The target is an Imm11 family protein from Gammaproteobacteria.

Target sequence: MNMYLLRVSEDYPEKLSLIYDHDASTDLTEFRKCHPVSETVTAKFSNRKKIDIEKLKRLDYIQSDGPPLISQRMAEVIKAHTDQVELSPASVMIDGQMLDGYFVLNILTKKPCFDLARSDYRPTIDGMPEYGLRFYHVHSLPEKCLEGASIVRAQESLGEIFVSSELGEALTRSKISGLSLLDAHHGVDVY

Starting minibinder sequence: KKLRIDKNNPEEIKQFVKKLINQHAEEFKRHREEYLEEVEEMSPKELQKFILKYFGDELYKKVFR

Backbone model:
């Protein structure tokens, strides 16, 4: 059994993407530190172009330029498996109407997830690896690298989210939409 | 030798992002031309988010401090 790489589904409708108000909301980087946010979270999402609200409500993992935004339904599945997340109510305003039941997902755990020997990467800045590595093809480590965690950010690339096989299967059984669960053990492009 | 970019200077950030996109051109493939065009129209905040998304937290943290 292998853990899954979690990302926004490839066929996610771009017209259902939301915008994070970076000026009026908690700094995006606070949700990439793998720690509780010390201040009250303010997370404001809205639409740029008119959105079919009923289609948006069918999605559970919502694409945006902000932190991960999830439905109540997805939040409940995650909470049934772990307390190593922080869920904060989000303000979702669609065409002047406030929608309830959405949360920012703050993942509190990071683990080494990449099998570097089998992955393709290079320094983001040539000759300066202290400025980070850019990965373009990743093979994940075996699931034991999670050390029992259900959901983590990858220590090697904090934008990448992994879930245990157990949580990934629970998300699938619950028909959580808007996301893809990829088997990175056999290789995945992360671009 | 440290790389520092003025986060309020859109032309400086823009040229840096374009250099990164071209340095990693093979990974961007068919999207390279699209992203190069989009970057021209981005605000400083949008450019910073682009760096965080495509080039990672370590680069973001170190070049804008």
């Amino acid at each position: 059994m292998n853990m899954y790489l979690l990302r926004v589904s490839e066929d996610y409708p771009e017209k259902l993407s939301l915008i994070y108000d970076h000026d009026a909301s908690t700094d995006l980087t606070e949700f990439r530190k793998c720690h509780p946010v010390s201040e009250t979270v303010t997370a404001k999402f809205s639409n740029r172009k008119k959105i079919d609200i009923e289609k948006l409500k069918r999605l559970d993992y919502i694409q945006s330029d902000g932190p991960p935004l999830i439905s109540q339904r997805m939040a409940e599945v995650i909470k049934a498996h772990t307390d190593q997340v922080e869920l904060s109510p989000a303000s979702v305003m669609i065409d002047g109407q406030m929608l309830d039941g959405y949360f920012v997902l703050n993942i509190l755990t990071k683990k080494p997830c990449f099998d570097l020997a089998r992955s393709d990467y290079r320094p983001t800045i040539d000759g300066m690896p202290e400025y980070g590595l850019r990965f373009y093809h990743v093979h994940s480590l075996p699931e034991k690298c999670l050390e029992g965690a259900s959901i983590v950010r990858a220590q090697e690339s904090l934008g990448e989210i992994f879930v245990s096989s157990e949580l990934g299967e629970a998300l699938t059984r619950s028909k959580i939409s808007g996301l893809s669960l990829l088997d990175a053990h056999h290789g995945v492009d992360v671009y | 030798k440290k790389l520092r970019i003025d986060k309020n200077n859109p032309e400086e950030i823009k040229q840096f992002v374009k250099k990164l996109i071209n340095q990693h051109a093979e990974e961007f493939k068919r999207h390279r031309e699209e992203y190069l065009e989009e970057v021209e129209e981005m605000s400083p905040k949008e450019l910073q988010k682009f760096i965080l998304k495509y080039f990672g937290d370590e680069l973001y943290k170190k070049v804008f401090r």

Every structure and every verdict on binding here is a computed prediction, not a measurement.

Does E46Q, in the binder's third helix, sacrifice predicted binding strength? E46 has no steady contact with the target.

No, predicted strength is about the same, and the starting design remains the reference, the design to beat. Q46 finds no steady partner either, which probably explains the tie, although binder H24 gains a hydrogen bond to target Y136.

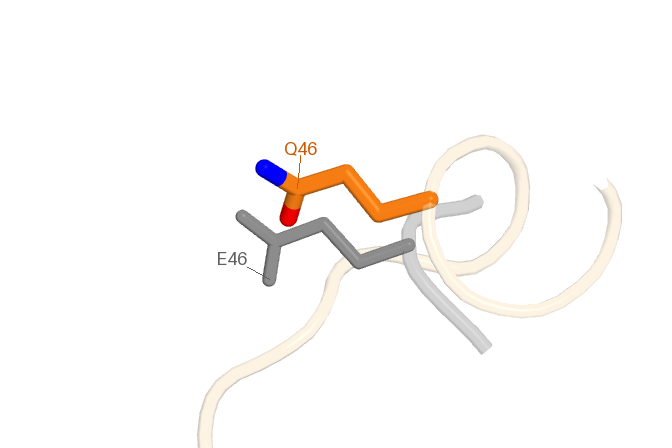
E46Q, with the old side chain gray and the new one orange; target residues, blue in close-ups, are too distant to appear here. Only one of the repeated predictions is pictured each time, with dashes for its possible hydrogen bonds; the text follows the consensus of the predictions, so the two can differ.

Is L3Y worth making? L3, in the binder's opening loop, rests against target M128 and Y131 and forms a backbone hydrogen bond to Y131.

Probably not; binding is predicted to fall sharply. The variant cannot be placed reliably on the target, so its contacts are unknown. A rigid aromatic ring may be too bulky for the space leucine fills.

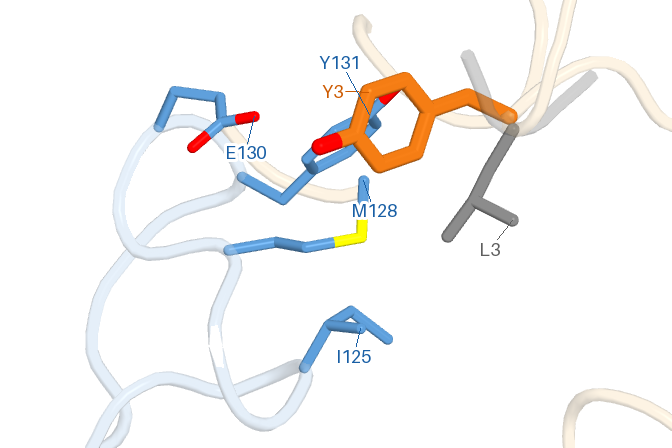
L3Y laid onto the reference's pose, beside target I125, M128, E130 and Y131.

True or false: F16Y would outperform the reference in predicted binding. F16, in the binder's first helix, touches target I125.

False, it is predicted to do far worse, and no convincing bound arrangement emerges. Tyrosine adds only a hydroxyl, which might be costly to bury against I125 or within the binder's own core.

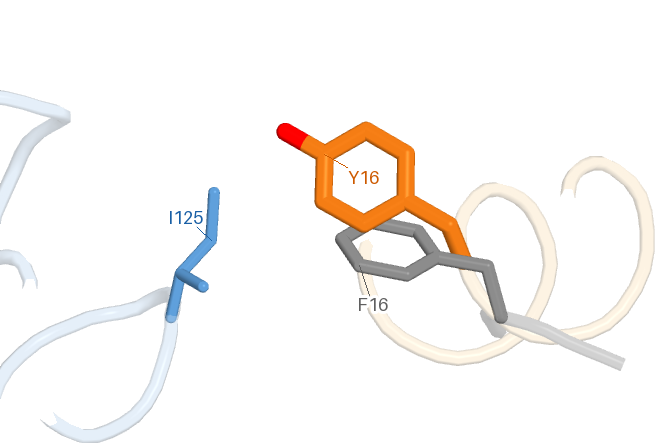
F16Y beside target I125.

Does E27D give up predicted binding strength? E27, in the binder's first helix, forms a salt bridge with target R122 and lies against Y136.

No, predicted strength improves, and this variant becomes the reference. Binder D27 pairs with target R134 instead, keeps Y136 and adds Y191. The shorter acid seems to place its charge better, even though binder F16 loses target I125 and binder Q23 loses its hydrogen bond to target D126.

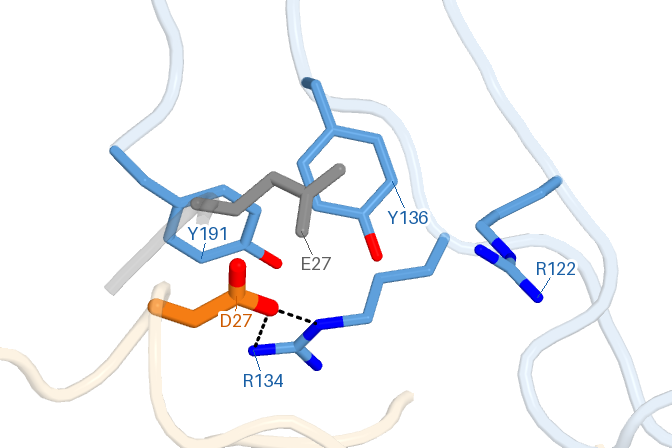
E27D among target R122, R134, Y136 and Y191.

Is Y54F a worthwhile swap? Y54, in the binder's third helix, hydrogen-bonds to target R134 through its backbone.

Probably, yes. A gain in binding is predicted, and F54 joins D27 in the reference. The backbone bond survives, while binder K29 gains a hydrogen bond to the backbone of target Y191 and binder K45 loses its packing against target D23. Removing the hydroxyl may let the binder settle differently, but the local contacts do not explain the gain.

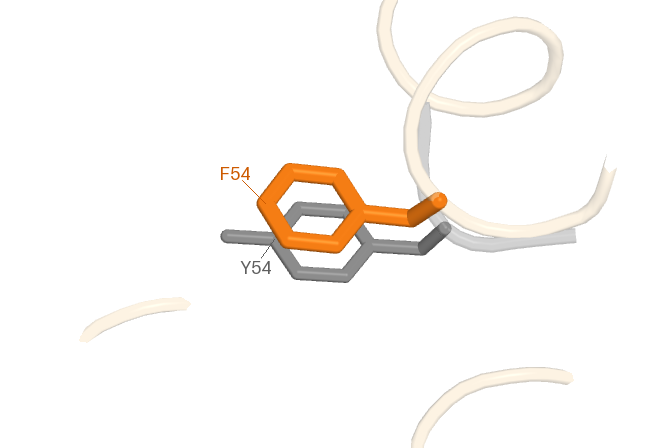
Y54F, with no target residue near enough to draw.

True or false: L3R/Y60H would beat the reference in predicted binding. Binder L3 now touches target I125 and Y131, and Y60, in the binder's fourth helix, touches target T29.

False, it is expected to fall far short, with no dependable model of the complex. Arginine brings charge to a largely nonpolar patch, and histidine offers a smaller, more polar ring. Either swap could be responsible.

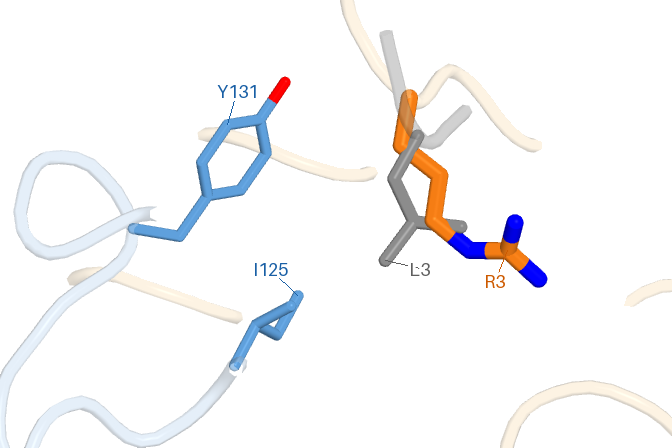
L3R beside target I125 and Y131.

Does K49E/F54Y sacrifice predicted strength? K49, in the binder's third helix, lies against target H22 and L28 and forms a salt bridge with the target's D27. Binder F54 makes the backbone bond to target R134.

Yes, the predicted loss is large. E49 still touches H22 and L28, but loses the salt bridge and brings negative charge close to target D65. Y54 keeps its backbone bond, while the link from binder K29 to target Y191 disappears. Charge repulsion probably contributes, though this round also undoes a helpful swap.

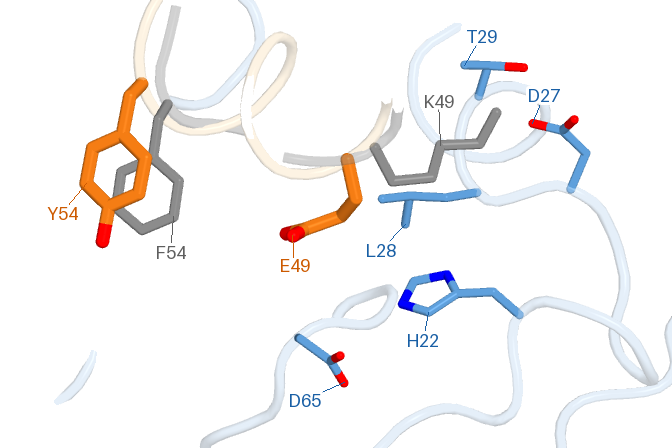
K49E/F54Y with target H22, D27, L28, T29 and D65.

Is L52A/F55M worth trying in the binder's third helix? L52 nestles against target L28, T29 and R32, and F55 against target T124 and R134.

Probably not; a steep drop in binding is predicted, and the binder's placement becomes uncertain. Alanine removes most of a nonpolar side chain, and methionine replaces a flat ring with a flexible chain. Both could loosen the packing, but their effects cannot be separated.

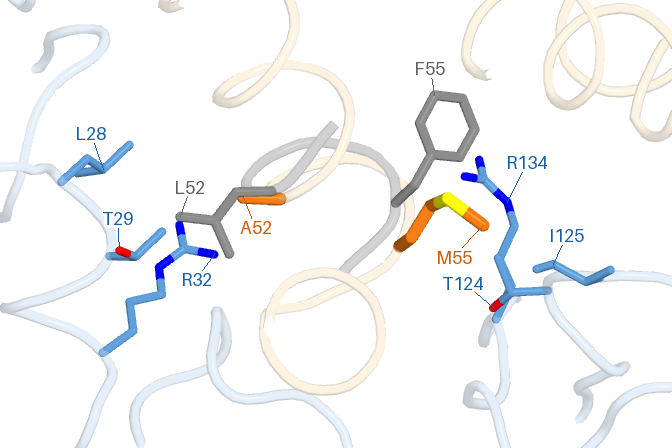
L52A/F55M with target L28, T29, R32, T124, I125 and R134.

True or false: K1S/D27E would outperform the reference in predicted binding. K1, at the binder's tip, touches target M128, while binder D27 pairs with target R134 and touches Y136 and Y191.

False, it is predicted to underperform. S1 only grazes target M128 and Y131. E27 returns to target R122 and keeps Y136, giving up R134 and Y191. This mirrors the earlier gain from aspartate, so the longer acid is a likely cause, though K1S may contribute.

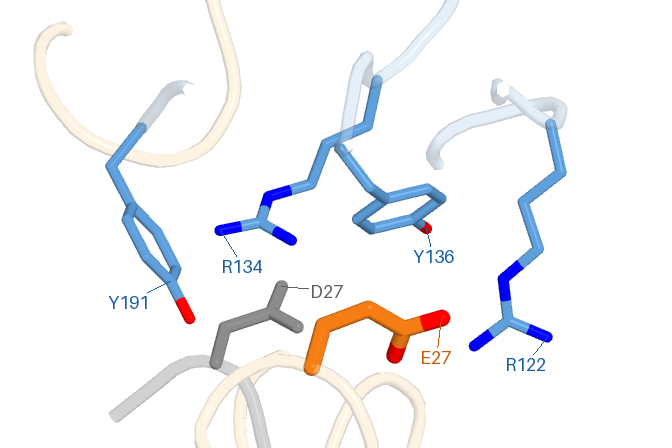
D27E among target R122, R134, Y136 and Y191.

Does Y60W cost predicted binding strength? The only target contact of binder Y60 is T29.

Yes, the predicted cost is large. W60 hardly reaches T29, and three other binder residues lose target contacts: K29 with Y191, L52 with T29 and F55 with R134. Binder K45 gains a salt bridge to target D27, but the larger ring appears to disturb the wider fit.

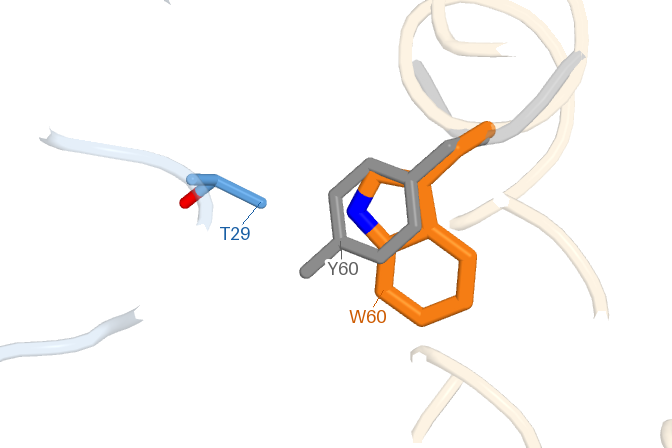
Y60W beside target T29.

Is L3I/K53R worth making? Binder L3 touches target I125 and Y131. K53, in the binder's third helix, touches target L28 and D65 and hydrogen-bonds to the backbone of G66.

Probably, yes. Binding is predicted to improve, and both swaps enter the reference. I3 keeps leucine's contacts, including the backbone bond, and adds target M128. R53 stays against L28 and D65 without the G66 bond. Isoleucine's branching may suit the nonpolar patch, and arginine preserves positive charge near an acid, but neither can be credited alone.

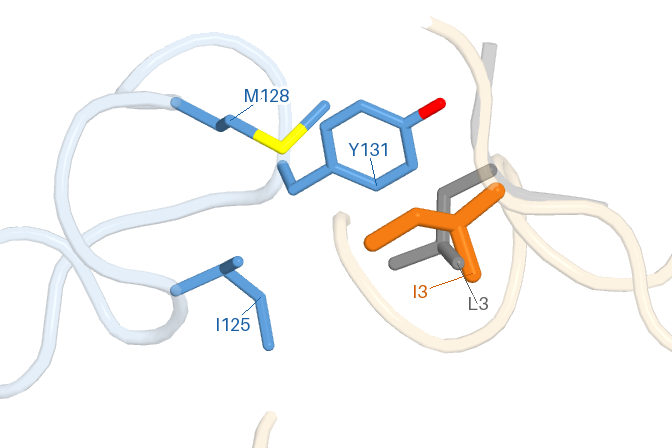
L3I beside target I125, M128 and Y131.

True or false: L52V would surpass this new reference in predicted binding. Binder L52 still touches target L28, T29 and R32.

False, the two are predicted roughly to tie, so leucine stays. V52 loses L28 but keeps T29 and R32. Elsewhere, binder K49 picks up target T29, and binder E46 comes near the like charge of target D23. Valine apparently retains enough nonpolar bulk for this site.

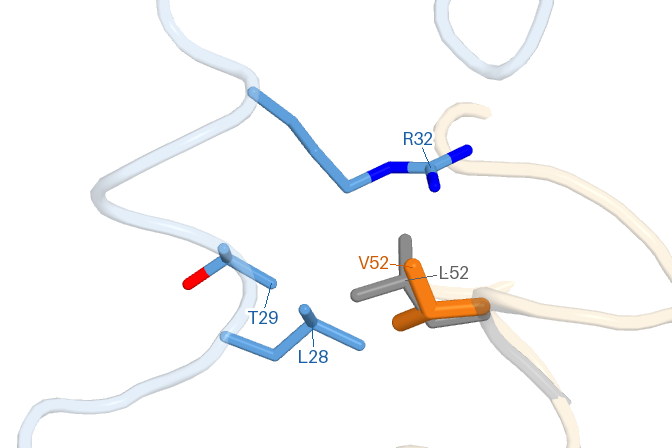
L52V beside target L28, T29 and R32.

Does E58T sacrifice predicted strength? E58, in the binder's fourth helix, lies against target Y131 and G132.

No, predicted strength is essentially preserved, and the reference is unchanged. T58 keeps both contacts, suggesting that packing matters more than negative charge here.

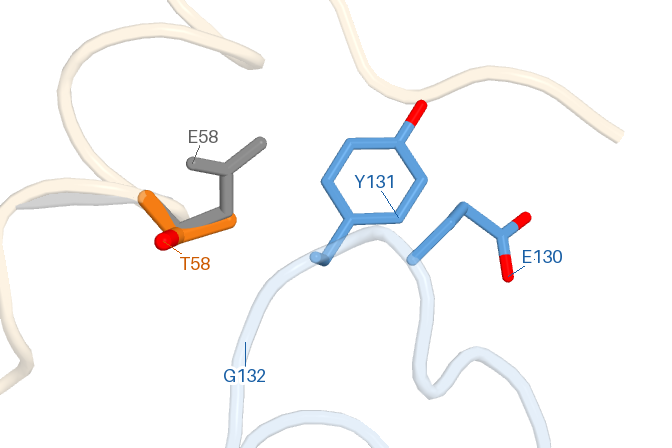
E58T beside target E130, Y131 and G132.

Is E46Q worth revisiting, now that binder E46 touches target H22?

Not for binding; little change is expected, and E46 stays. Q46 merely brushes target I19, H22 and D65. The position is probably too peripheral for the choice between acid and amide to matter.

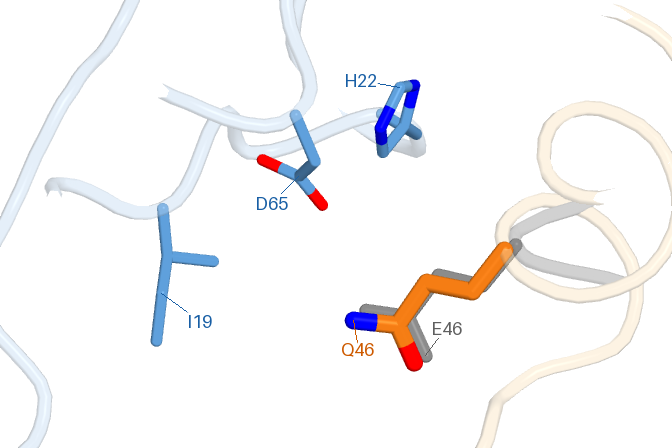
E46Q near target I19, H22 and D65.

True or false: R53A/E58D would outperform the reference in predicted binding. Binder R53 touches target L28 and D65, and binder E58 touches target Y131 and G132.

False, it is predicted to bind less well. A53 loses both partners and only skims target R32, while D58 keeps G132 but loses Y131. Binder L52 also slips off target T29. Shortening either side chain could account for the decline.

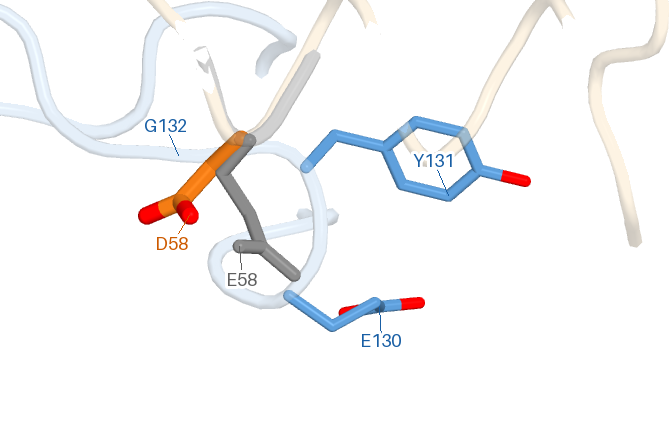
E58D beside target E130, Y131 and G132.

The best design overall therefore carries L3I/E27D/K53R/Y54F. It is predicted to bind far better than the start, with a confidently modelled interface.

Final sequence: KKIRIDKNNPEEIKQFVKKLINQHAEDFKRHREEYLEEVEEMSPKELQKFILRFFGDELYKKVFR

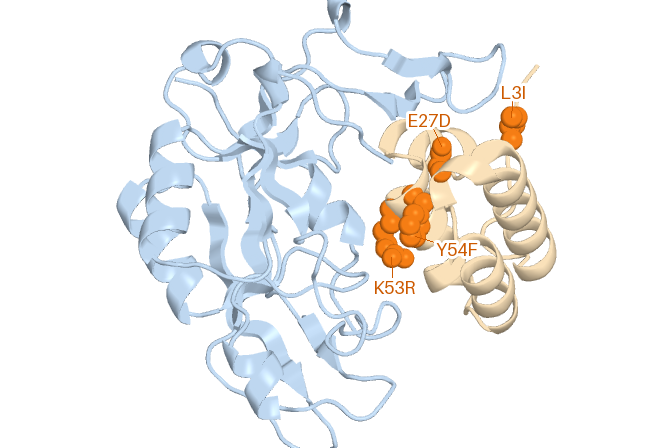
The final complex, with the target pale blue, the binder pale orange and the side chains of L3I/E27D/K53R/Y54F as orange spheres.

The predictions favor a binder that covers the target's loop around I125, M128 and Y131 with aliphatic side chains. Binder I3, L59 and V63 do this, with I3 and L59 also making backbone hydrogen bonds to Y131. Around target R134, they favor a short acid at binder position 27 and phenylalanine over tyrosine at 54, alongside contacts from binder H24 and F55. Near the target's acidic D27 and D65, long positive side chains appear to suit binder positions 49 and 53. The target helix bearing L28, T29 and R32 takes leucine or valine at binder position 52 and tyrosine at 60, with binder D57 forming a salt bridge to R32.

There is some freedom at binder position 46, which accepts glutamine, and at 58, which accepts threonine. The predictions argue against tyrosine at 3 or 16 and tryptophan at 60. On the less direct evidence of paired swaps, they also discourage L3R/Y60H, an acid at 49, and the trimmed side chains of L52A/F55M and R53A/E58D.